# Designing a nanobody against ribosomal protein uL18

The target was uL18, a protein of the large ribosomal subunit that associates with 5S RNA. The site lay where the end of a helix and the loop after it run beside a strand. All structures and binding outcomes described here were computed, and none was measured in an assay.

Target sequence: MIKKPTSNVARLRKHKRVRKKVFGTPERPRLNVYRSLTNIYAQVIDDTVGRTLVSASSLEKEIKSKLGYCGNKQAAREVGKLVAQRALANGIKRVVFDRGGYIYHGRVKELAEGAREAGLEF

Starting nanobody sequence: QVQLVETGGGLVQAGGSLRLSCATSGFDFRYYKMGWYRQAPGKERELVASITSYGSPKYADSVKGRFTISRDNAKNTISLEMNSLKPDDTAVYYCNIAQGYYSSLDNWGQGTQVTVSS

Predicted structure:
Amino acid sequence: MIKKPTSNVARLRKHKRVRKKVFGTPERPRLNVYRSLTNIYAQVIDDTVGRTLVSASSLEKEIKSKLGYCGNKQAAREVGKLVAQRALANGIKRVVFDRGGYIYHGRVKELAEGAREAGLEF
Amino acid sequence: QVQLVETGGGLVQAGGSLRLSCATSGFDFRYYKMGWYRQAPGKERELVASITSYGSPKYADSVKGRFTISRDNAKNTISLEMNSLKPDDTAVYYCNIAQGYYSSLDNWGQGTQVTVSS
Repeated sequence: MIKKPTSNVARLRKHKRVRKKVFGTPERPRLNVYRSLTNIYAQVIDDTVGRTLVSASSLEKEIKSKLGYCGNKQAAREVGKLVAQRALANGIKRVVFDRGGYIYHGRVKELAEGAREAGLEF
Repeated sequence: QVQLVETGGGLVQAGGSLRLSCATSGFDFRYYKMGWYRQAPGKERELVASITSYGSPKYADSVKGRFTISRDNAKNTISLEMNSLKPDDTAVYYCNIAQGYYSSLDNWGQGTQVTVSS
């Protein structure tokens, strides 16, 4: 009997398929999203050398002091703005978005929209 | 208040070496691409080297292979190691925020004079 995969296992399988099509270069790095129950994380990655160029998370004082609770959509939007500002400060305007195997919804969507609001293109 | 303080310039013979240092304060240095600029008499200020917040350097063709930019995010400093100096490298050298999608800083330091004699 074939068991249905858990939601995290299904997400990881989906992310593996997305990674085959989403590859960050120095000129157009990969904006990656990871979420936990209580926090959300964003990284801008150069896949040619496996290096995180800039990052932001809801654990940072700047975001925590503003919101108090770090797992919601508003925190995700602020993380998106912050990572985009850091990318732009280093001359990174364009990225390829990697939704991490998540559906483009909720916190993932809010993070992406925050990044676009700050001026990142994808 | 943004401050940029350049040191390490001087008079050197062609083929010689110098190491410039830039101390910064008044902004969050960790997040900015930084650069060394130079301005020779009668010329516009030009970017000669830059380095991203994550340590990726770029160089103008005129200095590539001779100059090395580095940064120390813990000390909020950038440095420029200049080797095989030529008379054409004679200029006042400045540090500042380098090219990005935010404006560079409007404030410049006094710079440090580099003079390369024949």

Residues are numbered sequentially along each chain, without an antibody numbering scheme. The target's helix supplied R86, L88, A89 and N90, its loop G91 and I92, and its strand R51, L53, V54 and S55.

The nanobody began with all three binding loops engaged. In CDR1, Y31, Y32 and K33 met the helix. In CDR2, S53 hydrogen-bonded to target N90 while Y54 reached the strand. In CDR3, Y101 and Y102 lay against the helix. Each round mutated the current lead, initially this starting design, and was compared with it.

## The tyrosines of CDR2 and CDR3

Round 1 combined Y54K/Y101S, and the variant was expected to be a weaker binder. Binder Y54 had rested on target L53, N90 and I92 and made a backbone hydrogen bond to R51, while binder Y101 had covered target L88. The variant could not be placed reliably on the target. Lysine and serine are poor substitutes for rings on largely nonpolar surfaces, although either could have been responsible.

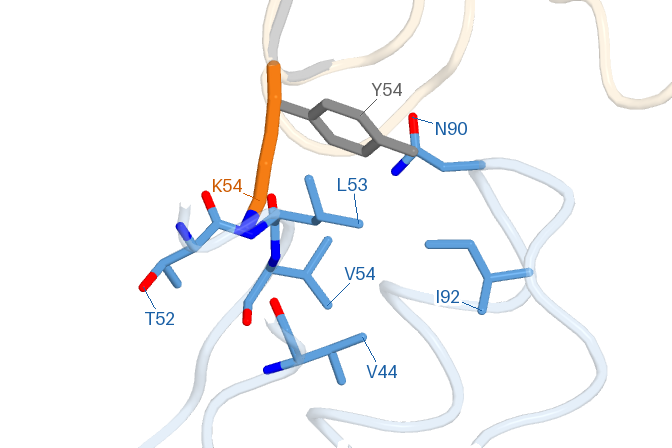
Y54K is overlaid on the earlier pose near target L53, N90 and I92, with the old side chain gray, the new one orange and target residues blue. Throughout, dashed lines are the polar contacts of just the one model drawn; only those that persist from model to model count as bonds in the text.

In round 2, Y101D alone also gave a weaker predicted binder. The ring that had touched target L88 became a short, charged side chain, and no dependable binding pose emerged. A carboxylate gives up water reluctantly, which probably made it a poor neighbour for leucine.

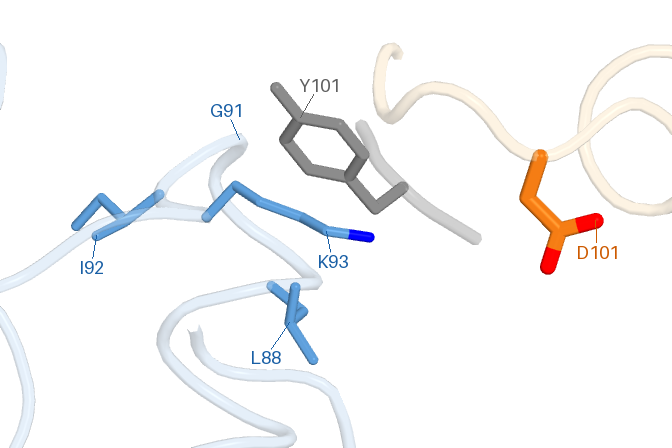
Y101D is overlaid on the earlier pose beside target L88, G91, I92 and K93.

Round 3 tested Y101L/Y102W and left expected binding essentially unchanged. The tyrosines had touched target L88 and, from position 102, Q85 and A89, but neither replacement kept a consistent contact. These ring contacts therefore seemed dispensable, suggesting that the aspartate in round 2 had done more than remove one. The starting design remained the current lead.

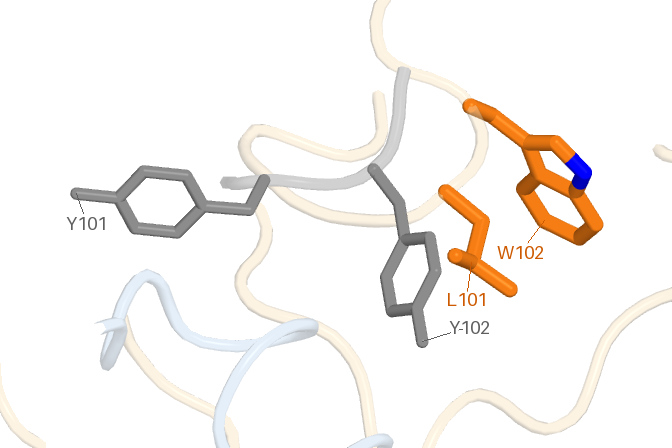
Y101L/Y102W is shown with the old binder overlaid on the new pose and no target residue near enough to draw.

## CDR1 against target R86 and N90

The round 4 variant, Y31W/T52S, was expected to bind more weakly. Binder Y31 had leaned on target R86, hydrogen-bonded to it and made a backbone hydrogen bond to N90. Binder T52 had only grazed target N90. With the position of the variant uncertain, the effect of the larger ring could not be separated from that of the lost methyl group.

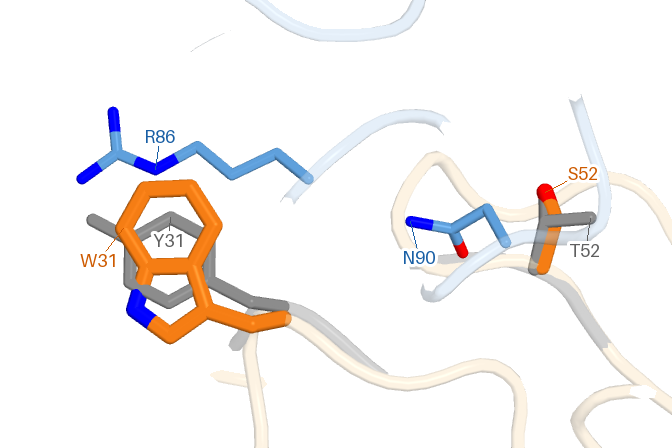
Y31W/T52S is overlaid on the earlier pose near target R86 and N90.

Y31Q/Y102H followed in round 5 and likewise produced a weaker predicted binder, with no well-defined pose. Glutamine can form hydrogen bonds but lacks the flat face that Y31 had offered target R86. Histidine put a smaller, more polar ring where Y102 had met target Q85 and A89, so that mutation may also have contributed.

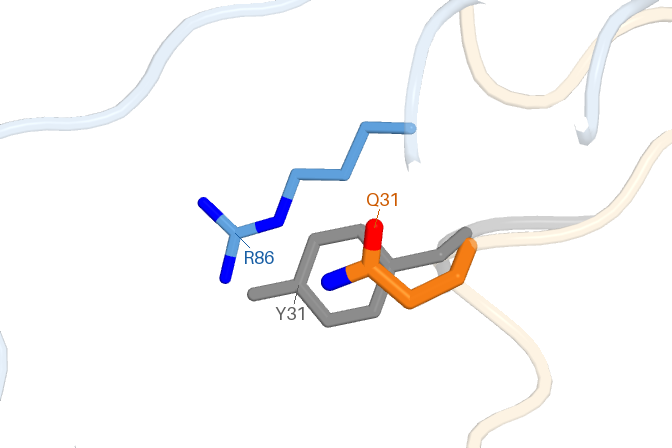
Y31Q is overlaid on the earlier pose next to target R86.

Round 6 made the single mutation K33R, and a weaker binder was expected. The lysine had lain against target N90, whereas the arginine variant found no convincing placement. Because the charge was preserved, the broader guanidinium group may have fitted poorly at the helix end. None of the mutations so far had been kept.

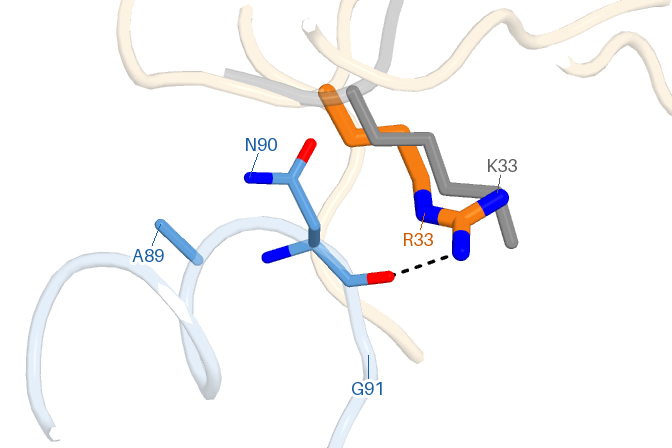
K33R is shown beside target A89, N90 and G91.

## Around target A89

With Q99A in round 7, the nanobody was expected to be a stronger binder. Glutamine at this CDR3 position had made no lasting contact, while alanine settled against target A89. A methyl group suits such a small nonpolar surface, and removing the longer polar side chain may have let the loop approach more closely. This variant became the current lead.

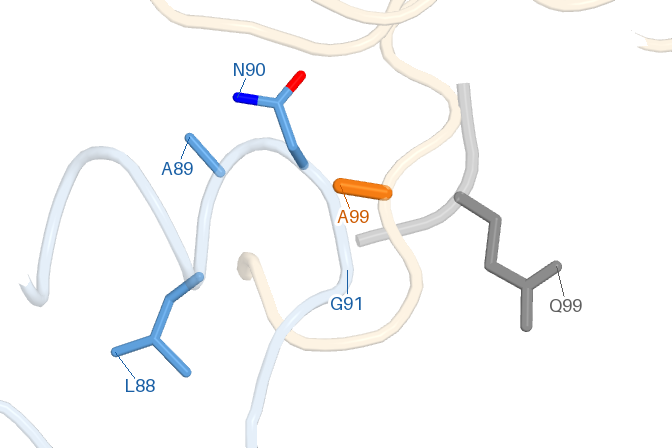
Q99A is shown near target L88, A89, N90 and G91.

Round 8 introduced Y31W by itself, yielding a stronger predicted binder that was carried forward. Tryptophan gave up the tyrosine's hydrogen bond to target R86 but still lay against that residue and retained the backbone hydrogen bond to N90. It also reached target V54, so its larger ring apparently bridged helix and strand. The contrast with round 4 could reflect the absence of T52S, the presence of A99, or both.

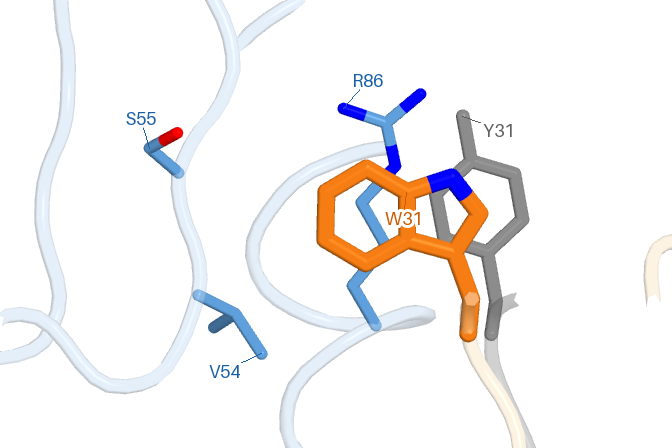
Y31W is shown with target V54, S55 and R86.

Round 9 paired Y32Q/Y102P, and this design too was expected to bind more strongly. Binder Y32 had simply rested on target A89, whereas glutamine hydrogen-bonded to that residue's backbone. Carbonyl groups at the end of a helix often lack partners, making an amide a plausible match. Proline at 102 gave up the tyrosine's contacts, by then with target L88 and A89. Neither mutation was isolated, and both entered the current lead.

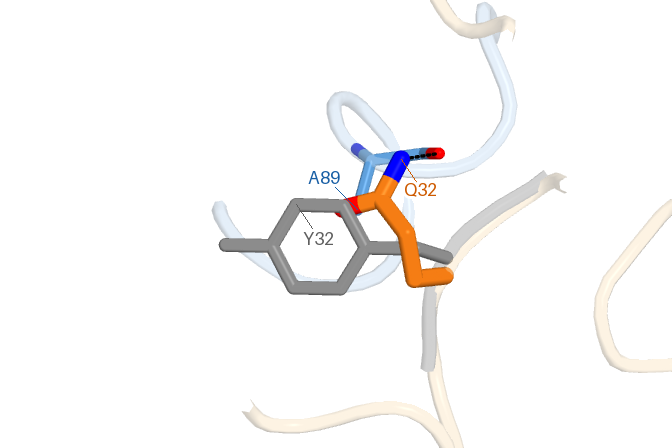
Y32Q is shown next to target A89.

For T52L/A99Q in round 10, the prediction was a much weaker binder. Leucine pressed on target N90, which threonine had only brushed, while glutamine traded alanine's contact with target A89 for glancing ones with L88, A89 and G91. Binder Y101 gained a contact with target L88, but Q32 lost its hydrogen bond to target A89, and K33 lost both its packing and its backbone hydrogen bond with target N90. The added bulk at one or both positions probably displaced CDR1, and the pair was discarded.

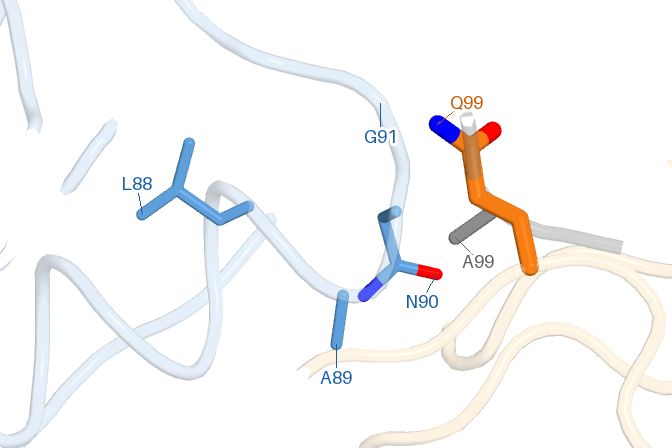
A99Q is shown among target L88, A89, N90 and G91.

## The surface between strand and helix

Round 11 tried Y54V, which was expected to make a far weaker binder. The tyrosine had spanned target L53, N90 and I92, and the valine variant had no reliable pose. Valine is hydrophobic but short and branched, so this patch appeared to need the reach and breadth of a ring as well as nonpolar character.

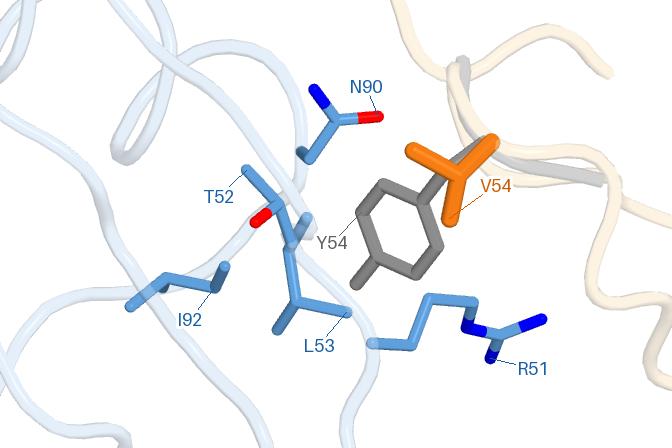
Y54V is overlaid on the earlier pose near target R51, L53, N90 and I92.

The reversion W31Y in round 12 lowered predicted binding strength. Tyrosine kept the packing on target R86 and the backbone hydrogen bond to N90 but no longer reached V54. Binder R30 also came near the like-charged target R86. Together with round 8, this supported the inference that tryptophan's advantage lay in reaching the strand.

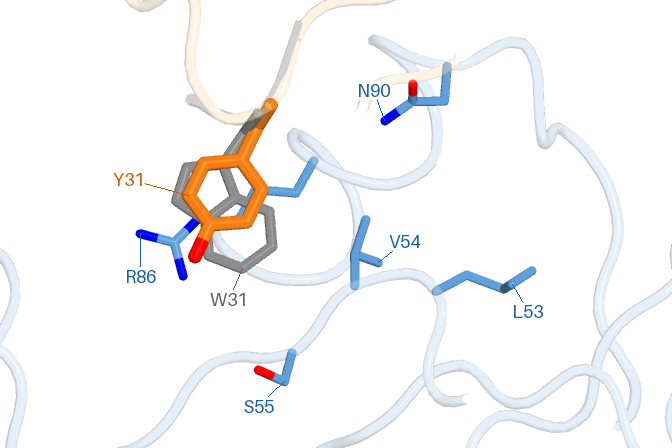
W31Y is shown with target L53, V54, R86 and N90.

Round 13 brought Y54H/S56E, and a much weaker binder was expected. Binder Y54 had covered target L53, N90 and I92, and binder S56 had hydrogen-bonded to target R51. Glutamate might in principle pair with that arginine, but the variant could not be positioned with confidence. Histidine may have been too small and polar for the patch, or glutamate too long for the serine's place. The round 9 design remained the current lead.

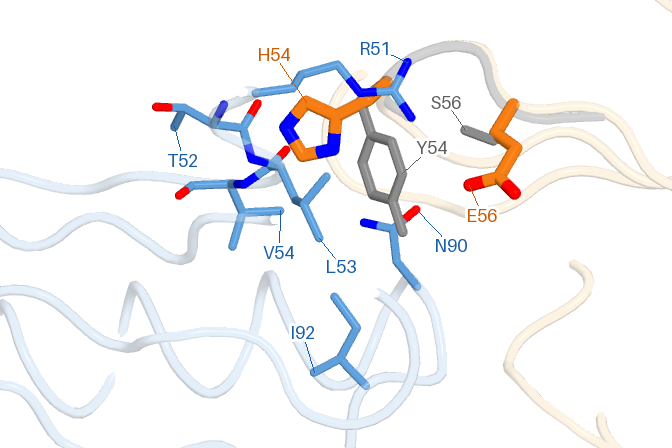
Y54H/S56E is overlaid on the earlier pose near target R51, L53, N90 and I92.

## The rim and centre of the interface

In round 14, P57I/P102L gave a stronger expected binder and became the current lead. Neither position touched the target consistently before or after, so direct contacts did not explain the gain. Elsewhere, binder G100 formed a backbone-to-backbone hydrogen bond with target L88, and Q32 added packing on target A89. Replacing the rigid prolines may have let the loops settle better. Binder R30 again approached target R86, showing that this like-charge contact could be tolerated.

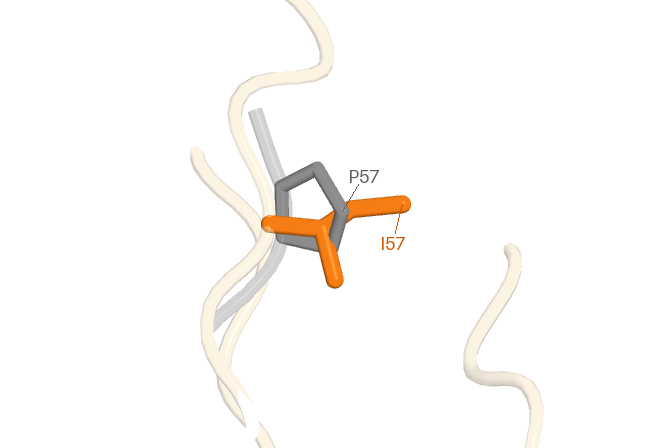
P57I is shown with no target residue close enough to draw.

The round 15 mutations, W31Q/S53T, were expected to weaken binding greatly, and they left the pose unresolved. Glutamine removed the ring that had bridged target V54 and R86. Threonine kept a hydroxyl but added a methyl group where binder S53 had hydrogen-bonded to target N90 through both backbone and side chain. Lost packing and crowding were both plausible causes.

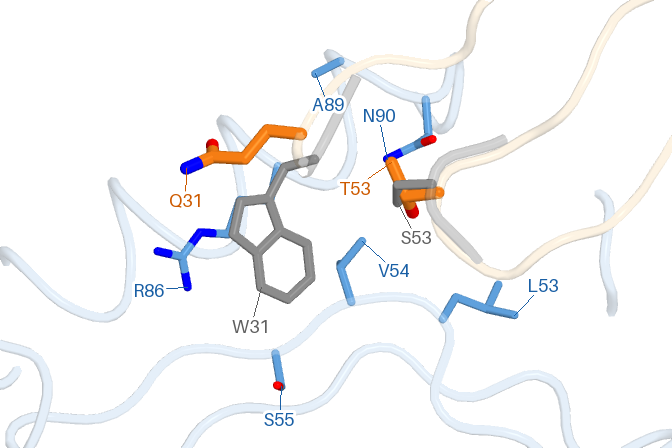
W31Q/S53T is overlaid on the earlier pose near target V54, R86, A89 and N90.

W31A/A99D, in round 16, also made a far weaker predicted binder, with no credible placement. Alanine at 31 was too short to cover target V54 and R86. Aspartate put a charge where binder A99 had by then packed against target N90. Either mutation could have disrupted the interface.

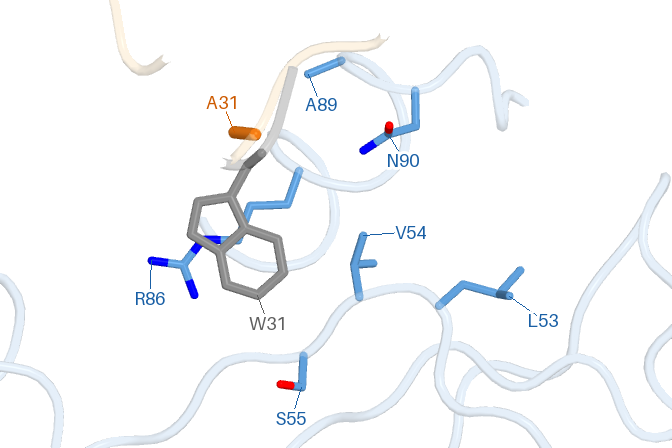
W31A is overlaid on the earlier pose near target V54, R86 and N90.

Round 17 combined Q32Y/Y54F, and the result was expected to be a weaker binder. Phenylalanine preserved the tyrosine's packing, which by then covered target L53, V54, N90 and I92. Tyrosine at 32 still touched target A89 but lost the hydrogen bond to its backbone. That loss was the more evident explanation, though an effect of the missing hydroxyl at 54 could not be excluded. The pair was not kept.

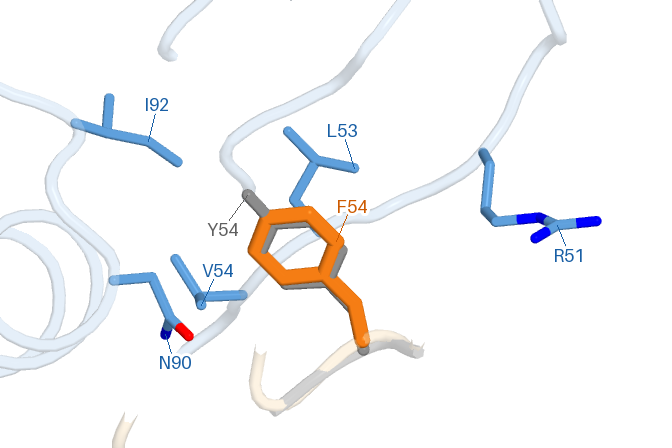
Y54F is shown against target L53, V54, N90 and I92.

## The complete interface

The best design overall came from round 14 and differed from the start by Y31W/Y32Q/P57I/Q99A/Y102L. It was expected to be a much stronger binder than the starting nanobody, and its interface was modelled with confidence.

Final nanobody sequence: QVQLVETGGGLVQAGGSLRLSCATSGFDFRWQKMGWYRQAPGKERELVASITSYGSIKYADSVKGRFTISRDNAKNTISLEMNSLKPDDTAVYYCNIAAGYLSSLDNWGQGTQVTVSS

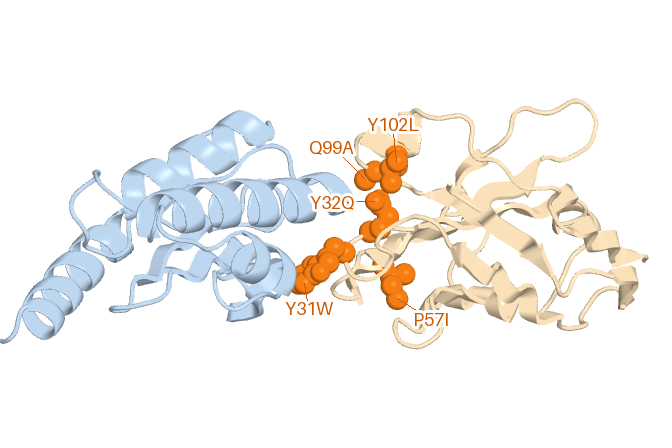
The whole final complex is shown with the target pale blue, the binder pale orange and the side chains that differ from the start as orange spheres.

## What the target asks of a binder

The predictions favored two large rings spanning helix and strand: tryptophan at binder position 31 over target V54 and R86, and tyrosine at 54 over target L53, V54, N90 and I92. At the helix end they favored a close fit with hydrogen bonds, many involving backbone. Binder Q32 and K33 engaged target A89, binder W31, K33 and S53 bonded to target N90, and binder G100 bonded to target L88. A small alanine suited binder position 99, while 57 and 102 needed no direct contact.

The predictions argued against smaller side chains at binder positions 31 and 54, arginine at 33, glutamine at 99 and aspartate at 101. Added bulk at 52 or 53, glutamate at 56 and aspartate at 99 also appeared in much weaker predicted binders, though only alongside other mutations, so their individual costs remained uncertain.